Binder design against a SnoaL-like protein

A phenylalanine on a beta strand marks this site on the SnoaL-like protein from Silicimonas algicola. Isoleucines and a methionine join it in a hydrophobic patch, with arginines and acidic residues nearby. All structures and binding effects described here are computed rather than measured.

Target sequence: MYETISSFLDDLSADMSYGDYAGVSERFFFPTIIFVVGRIIAVDTQEQLASIALAYGEELARAGMHGRRLKLNAVSLDREGRHVAHVTASYFDAAGDSLDESRFRYFLREVEGPLKIEMIEMIDLPSLLKDFGAPLLAIAR

Starting minibinder, 84 residues: MTLEELLEELREEAEEGGAEVTLLLVEKEEDKRKNMNVTPEEAIEIVEEFPEDAKVTETGGPDEEKRTYRVESEDKTLYIRIER

The two are predicted to dock like this:
């Protein structure tokens, strides 16, 4: 399972890096629930998630990010039988220097098909994105 | 788990104090959504509006300081996170 989830995260990261936000959204169940500090966001459609991913990618680019790597730190099982991927995202500039890190948990299930994300827990936001809340809140409304 | 077990947890947090509760209430018919930051006492009032046979699912990871649940009934869904 660890290798399967690691490959899944590599594919997700590649889609994000190439701006394939439709490909990003296909890796999720809907509704997808995103937990952030002080807020819970339900994302109902692939189109809505693709818009969030685009806005997120644009904010990171404005902050000088030219690369993002996902590191799978651990896989656990929640009480509902979902796989929980404990992930660190590292953000790099054009020269390859580290700009920031953030921690996420992805909650994944296989339901009659491929592995997909049902929930995201953002443990922290990258400092590069401290002003990102307004675009995310506008979509989540 | 059961709705009453969730209510018992919220009552314990209300007695102890210091906990914060984040809610997302989704009313399915009109797709109305309400995000709230409330006290455990206020959360109890909202959870009590669900039928006693509402399905309660623990939806968070193994982080015992942040407990996350989904409360689901025919007409509405509540996502709730309790933090200390």
């Amino acid at each position: 399972m660890y290798e399967t989830i690691s490959s899944f995260l590599d594919d997700l990261s590649a889609d994000m890096s190439y701006g394939d936000y439709a490909g990003v959204s296909e890796r999720f169940f809907f509704p997808t629930i995103i937990f952030v500090v002080g807020r819970i966001i339900a994302v109902d459609t692939q189109e809505q998630l693709a818009s969030i991913a685009l806005a997120y990618g644009e904010e990171l680019a404005r902050a000088g990010m030219h690369g993002r790597r996902l590191k799978l730190n651990a896989v656990s099982l929640d009480r509902e039988g979902r796989h929980v991927a404990h992930v660190t995202a590292s953000y790099f500039d054009a020269a390859g220097d580290s700009l920031d890190e953030s921690r996420f948990r992805y909650f994944l299930r296989e339901v009659e098909g491929p592995l997909k994300i049902e929930m995201i827990e953002m443990i922290d936001l990258p400092s590069l994105l401290k002003d990102f809340g307004a675009p995310l809140l506008a979509i989540a409304r | 788990m059961t709705l009453e077990e969730l209510l018992e947890e919220l009552r314990e947090e209300a007695e102890e104090g210091g906990a914060e509760v984040t809610l997302l209430l989704v009313e399915k018919e009109e797709d109305k959504r309400k995000n709230m930051n409330v006290t455990p006492e206020e959360a109890i009032e909202i959870v009590e509006e669900f039928p006693e046979d509402a399905k309660v699912t623990e939806t968070g990871g193994p982080d015992e300081e942040k407990r996350t649940y989904r409360v689901e009934s025919e007409d509405k869904t509540l996502y709730i996170r309790i933090e200390r």

At the outset, binder Thr22, Leu24, Thr68 and Tyr79 cover a surface formed by target Ile33, Phe35, Arg39, Ile40 and Ala42. On the binder's second strand, Arg33, Asn35 and Asn37 hydrogen-bond to the target backbone at Ala42, Ile40 and Gly38. Each round starts from the best design so far.

In round 1, the predicted consequence of P62L is preserved binding. Neither proline nor leucine makes steady contact with the target from this binder loop, and the starting design stays.

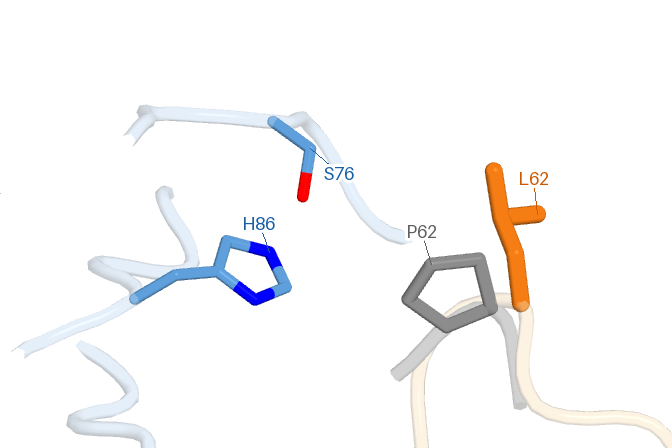
P62L near target Ser76 and His86, with the old side chain gray, the new one orange and target residues blue. The close-ups each come from a single predicted structure, whose polar contacts are dashed; a bond that most other predictions lack is treated as absent in the text.

In round 2, the binder with Y79V is a weaker predicted hit than the best design so far. Tyr79, on the binder's fifth strand, lies against target Ile33 and Ile40, whereas the variant cannot be placed reliably. Valine is hydrophobic but probably too short to cover those isoleucines, and tyrosine stays.

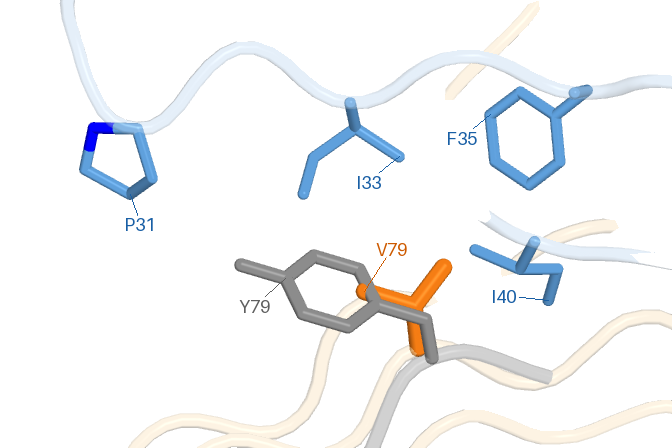
Y79V beside target Pro31, Ile33, Phe35 and Ile40.

In the round 3 model, L24F/K66E appears to leave the binder worse at binding. Its first-strand Leu24 rests on target Ile40 and Ala42, and its loop residue Lys66 grazes target Glu121. The variant's position is uncertain. A ring may crowd the leucine's space, or the new glutamate may repel Glu121, and neither replacement is kept.

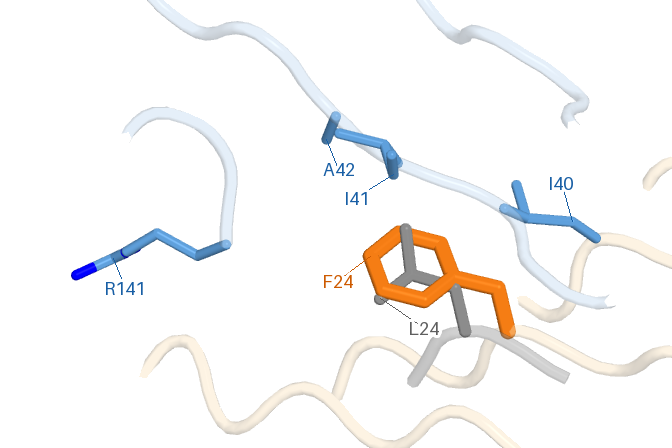
L24F beside target Ile40, Ile41, Ala42 and Arg141.

In round 4, the R33I/R70V variant's computed hold on the target is far weaker. Binder Arg33 hydrogen-bonds to the backbone of target Ala42 and forms a salt bridge with Asp44, neither of which an isoleucine side chain can do. That loss may outweigh any relief from removing the binder's fourth-strand Arg70 near the like-charged target Arg82. No dependable complex emerges, and the pair is dropped.

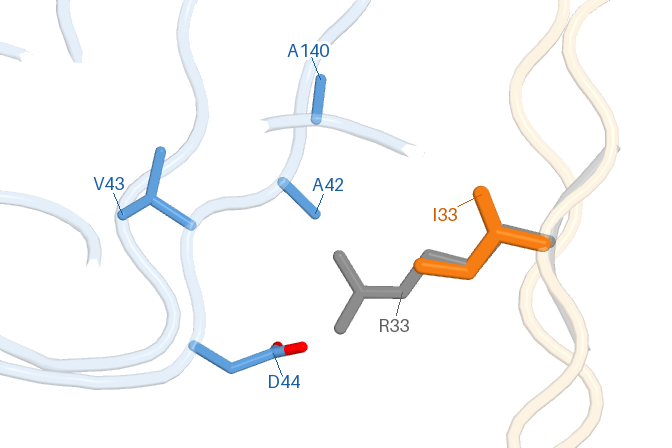
R33I, with the variant laid onto the earlier pose, near target Ala42, Val43, Asp44 and Ala140.

The modeled complex in round 5 suggests that P62H leaves binding about the same. Unlike proline, histidine reaches target Arg79, but binder Asn35, Thr57 and Glu58 lose packing, and Glu58 nears the like-charged target Glu80. These changes may cancel, and proline stays.

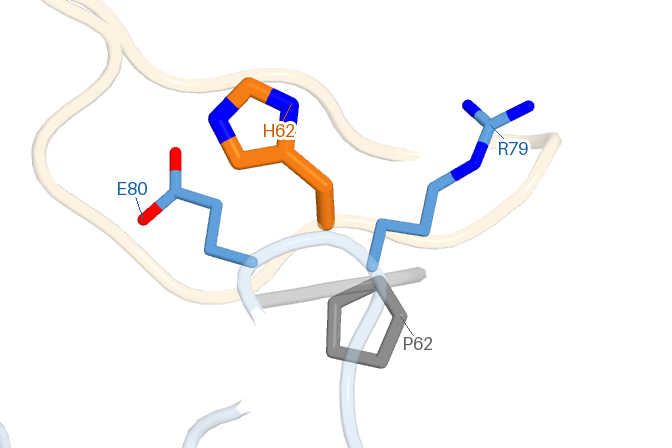
P62H, with the old binder laid onto the new pose, near target Arg79 and Glu80.

In round 6, the affinity of N35L/E58Q is estimated to be far lower than that of the best design so far. Binder Asn35 lies against target Arg39 and hydrogen-bonds to the Ile40 backbone, while the binder's third-strand Glu58 pairs with target Arg79. Leucine lacks the hydrogen-bonding amide and glutamine lacks the charge, so either could contribute. The variant has no convincing placement and is set aside.

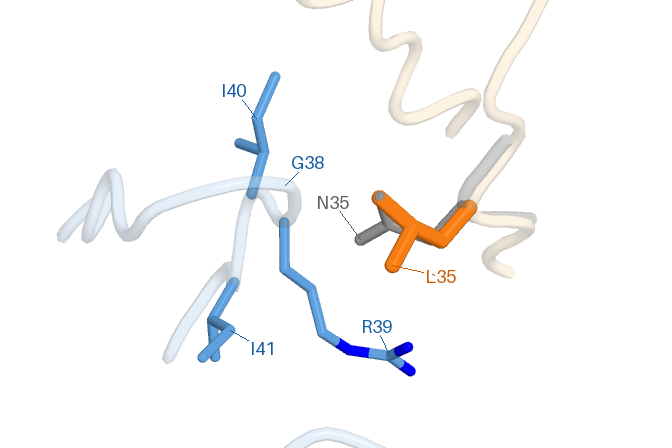
N35L, with the variant laid onto the earlier pose, near target Gly38, Arg39, Ile40 and Ile41.

In round 7, the expected consequence of E52S is preserved binding. This binder loop position has no lasting target contact with either side chain, and glutamate stays.

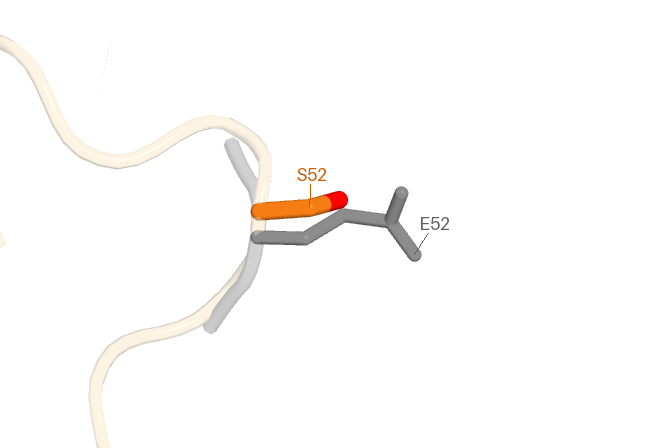
E52S, with no target residue close enough to be drawn.

In round 8, the binder with T68F is a stronger predicted hit. On the binder's fourth strand, threonine touches only target Phe35, while phenylalanine also reaches Met119 and Glu121. The ring probably covers the hydrophobic patch more fully. Binder Lys66 also takes over from Arg81 as the salt-bridge partner of target Glu121. T68F is carried forward.

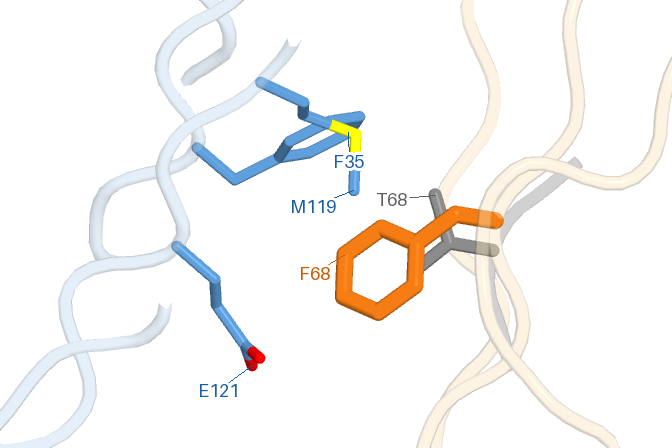
T68F beside target Phe35, Met119 and Glu121.

In the round 9 model, R33S/G60L appears to make binding worse. Binder Ser33 loses the arginine's bonds to target Ala42 and Asp44. In a binder loop, Leu60 leans on target Arg79, where glycine only skims Asp78, Arg82 and Phe107. The lost polar contacts are a plausible cause, though a less flexible loop could also matter. Neither replacement is kept.

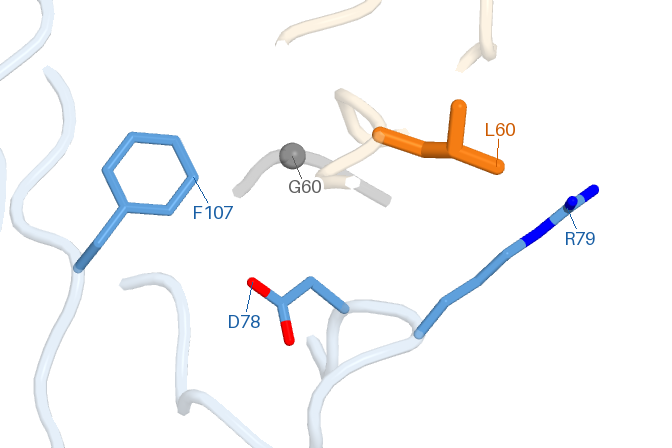
G60L beside target Asp78, Arg79 and Phe107.

In round 10, the L24Q/R70N variant's modeled hold is far weaker, with no trustworthy docking. Binder Arg70 has no steady target contact by now, so suspicion falls on putting polar glutamine where Leu24 meets target Ile40 and Ala42. The effects cannot be separated, and the pair is dropped.

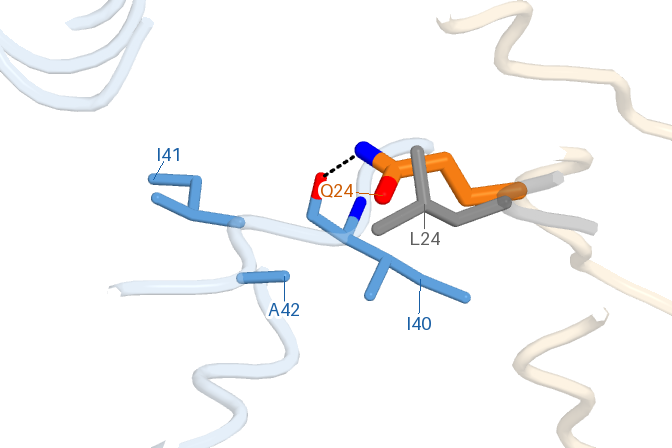
L24Q beside target Ile40, Ile41 and Ala42.

The modeled complex in round 11 suggests that E58D/P62L leaves binding essentially unchanged. The shorter binder Asp58 keeps the salt bridge to target Arg79, though the backbone hydrogen bond to Arg82 goes. Binder Leu62 gains contact with target Val84, His86 and Arg105 without evident net benefit, and the pair is not adopted.

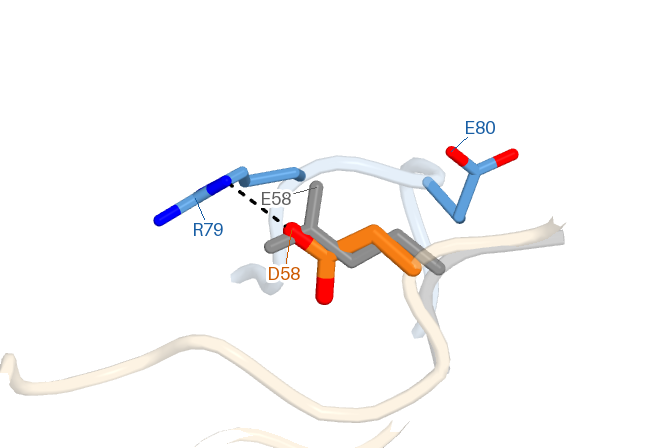
E58D beside target Arg79 and Glu80.

In round 12, the affinity of E58V is estimated to be close to that of the best design so far. Valine lies against target Arg79 and Glu80 and keeps the backbone bond to Arg82. Losing attraction to Arg79 may be balanced by losing repulsion from Glu80. Glutamate stays, although its charge looks dispensable.

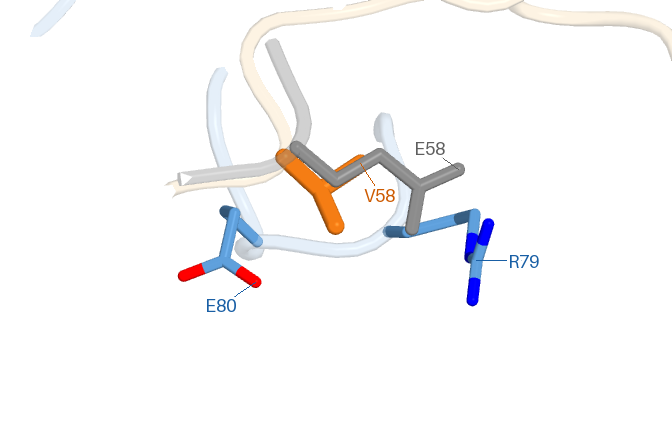
E58V beside target Arg79 and Glu80.

In round 13, the computed consequence of T57L is preserved binding. Threonine on the binder's third strand now has no steady partner, and leucine only brushes target Glu80, probably burying too little surface to matter. It is not kept.

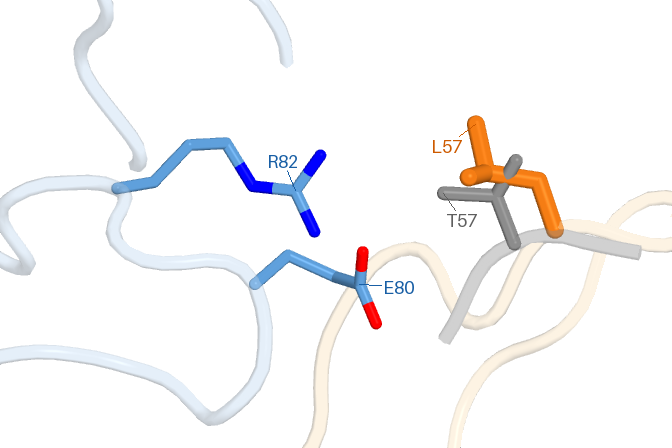
T57L beside target Glu80 and Arg82.

In round 14, the binder with R81L is a stronger predicted hit. This fifth-strand position gives up a hydrogen bond to the backbone of target Val36 but stays against Phe35, where a nonpolar side chain is probably easier to bury. The binder shifts, so that its Leu24 reaches target Ile41 and its Gly60 and Gly61 make backbone hydrogen bonds to target Arg82. Its Glu58 loses the salt bridge to target Arg79. R81L is carried forward with T68F.

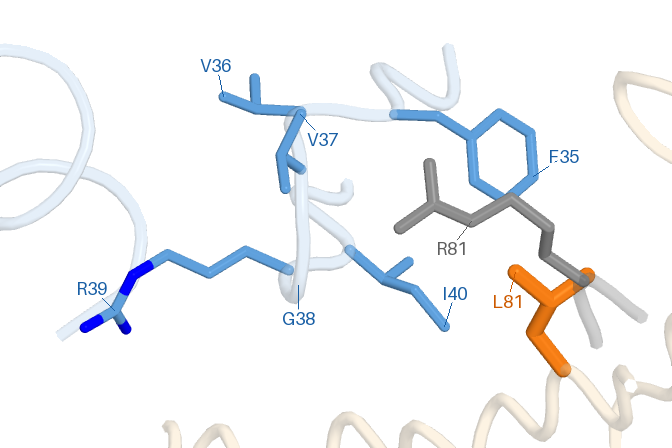
R81L beside the target stretch from Phe35 to Ile40.

In the round 15 model, L23V/T77V appears to leave binding no better or worse. On the binder's first strand, Val23 gains only a glancing contact with target Ile40, while position 77 on its fifth strand stays disengaged. Neither replacement is kept.

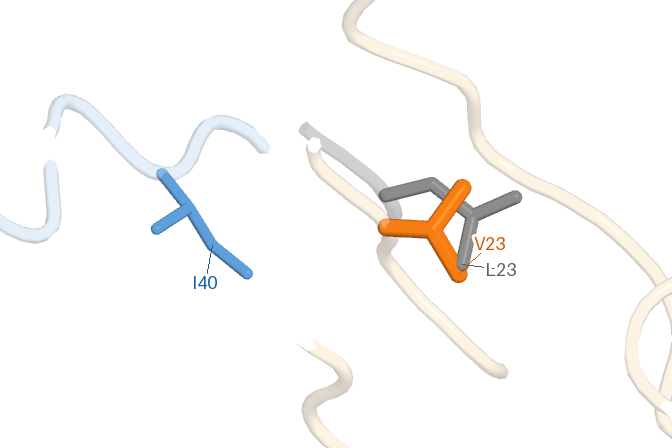
L23V near target Ile40.

In round 16, the E64D/F68Y variant's predicted hold is far weaker. In the binder loop, Asp64 keeps a salt bridge to target Arg79 but loses glutamate's packing and hydrogen bond to that residue's backbone. Binder Tyr68 hydrogen-bonds to target Glu121 and stays on Phe35 and Met119, but leaves Ile33. The binder shifts, and its Gly60 and Gly61 release target Arg82. The shorter acid, the added hydroxyl or both could be responsible, and the pair is dropped.

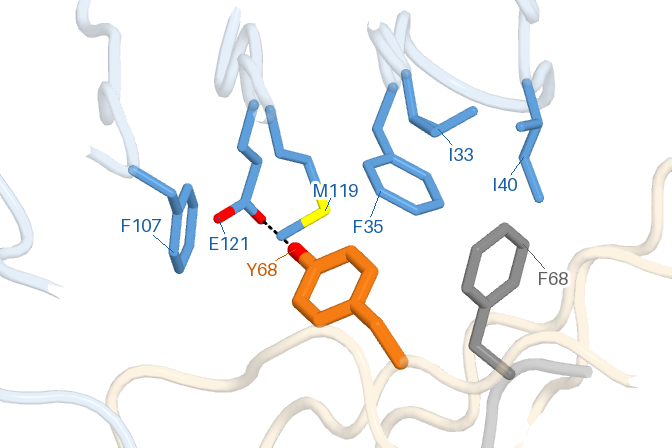
F68Y among target Ile33, Phe35, Ile40, Phe107, Met119 and Glu121.

The modeled complex in round 17 suggests that T59I/K66S tightens binding. Binder Ile59 makes a backbone hydrogen bond to target Arg82, where threonine only grazes Glu80. Binder Ser66 brushes target Arg79, replacing a lysine that has lost its partner. Between them, binder Pro62 gains packing on target Phe107 and a backbone bond to Arg105, which also pairs with binder Asp63. Although binder Phe68 leaves target Met119, the loop seems better seated. Neither replacement can be credited alone, and both are carried forward.

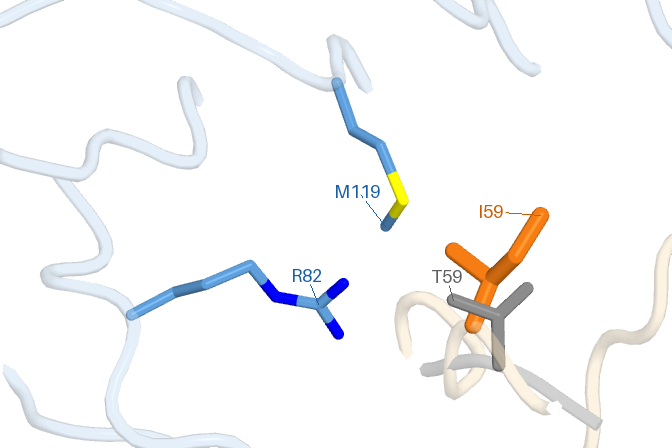
T59I beside target Arg82 and Met119.

In round 18, the affinity of G60D/L81Q is estimated to be far lower. Binder Asp60 trades the backbone bond to target Arg82 for a salt bridge with Arg79, and binder Gln81 only skims target Phe35, Ile40 and Glu121. The binder moves, pulling its Leu24 off target Ile41 and Ala42. A disturbed loop and lost hydrophobic packing are both plausible causes, and the pair is dropped.

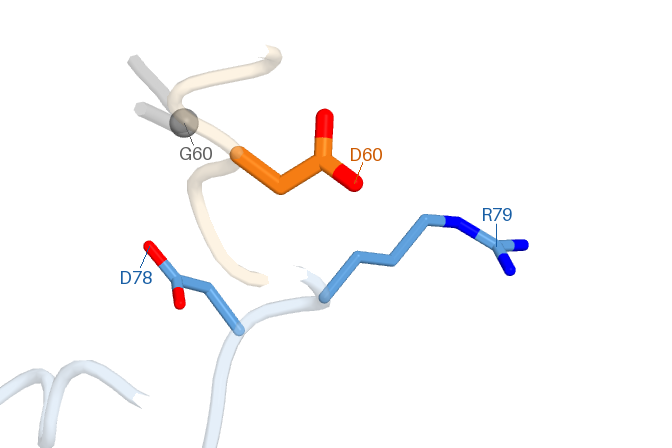
G60D, with the old binder laid onto the new pose, near target Asp78 and Arg79.

The best design overall carries T59I/K66S/T68F/R81L. It is predicted to bind far better than the start, and its interface is modeled with confidence.

Final sequence: MTLEELLEELREEAEEGGAEVTLLLVEKEEDKRKNMNVTPEEAIEIVEEFPEDAKVTEIGGPDEESRFYRVESEDKTLYILIER

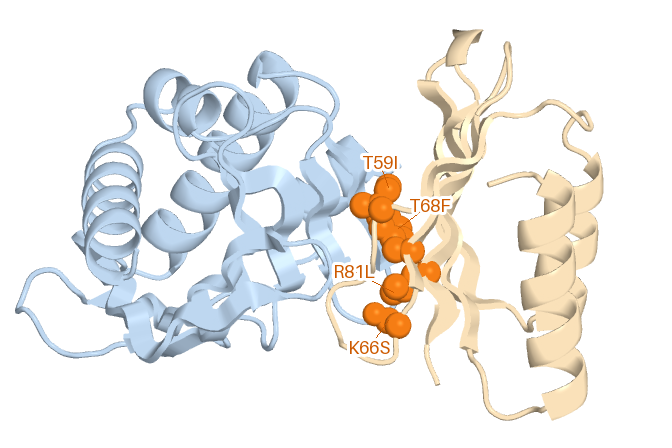
The whole final complex, with the target pale blue, the binder pale orange and side chains that differ from the start as orange spheres.

The predictions favor hydrophobic cover over target Ile33, Phe35, Ile40 and Ala42. The clearest evidence supports phenylalanine at binder position 68, leucine at 81 and tyrosine over valine at 79. Paired replacements also suggest keeping binder Leu24 on that surface, along with Arg33 and Asn35, which hydrogen-bond to the target backbone while Arg33 also pairs with target Asp44. The favored binder loop combines Ile59 and Ser66 with Gly60, and meets target Arg82 and Arg105 through backbone hydrogen bonds.

The replacements tried at binder positions 23, 52, 57, 58, 62 and 77 make little predicted difference, though position 62 is untested in the final loop. With the caution due to paired changes, the predictions argue against glutamine at 24 or 81, phenylalanine at 24, larger residues at 60 and E64D/F68Y. A new salt bridge or hydrogen bond appears to be a poor trade when it comes at the cost of hydrophobic packing and the seating of the loop.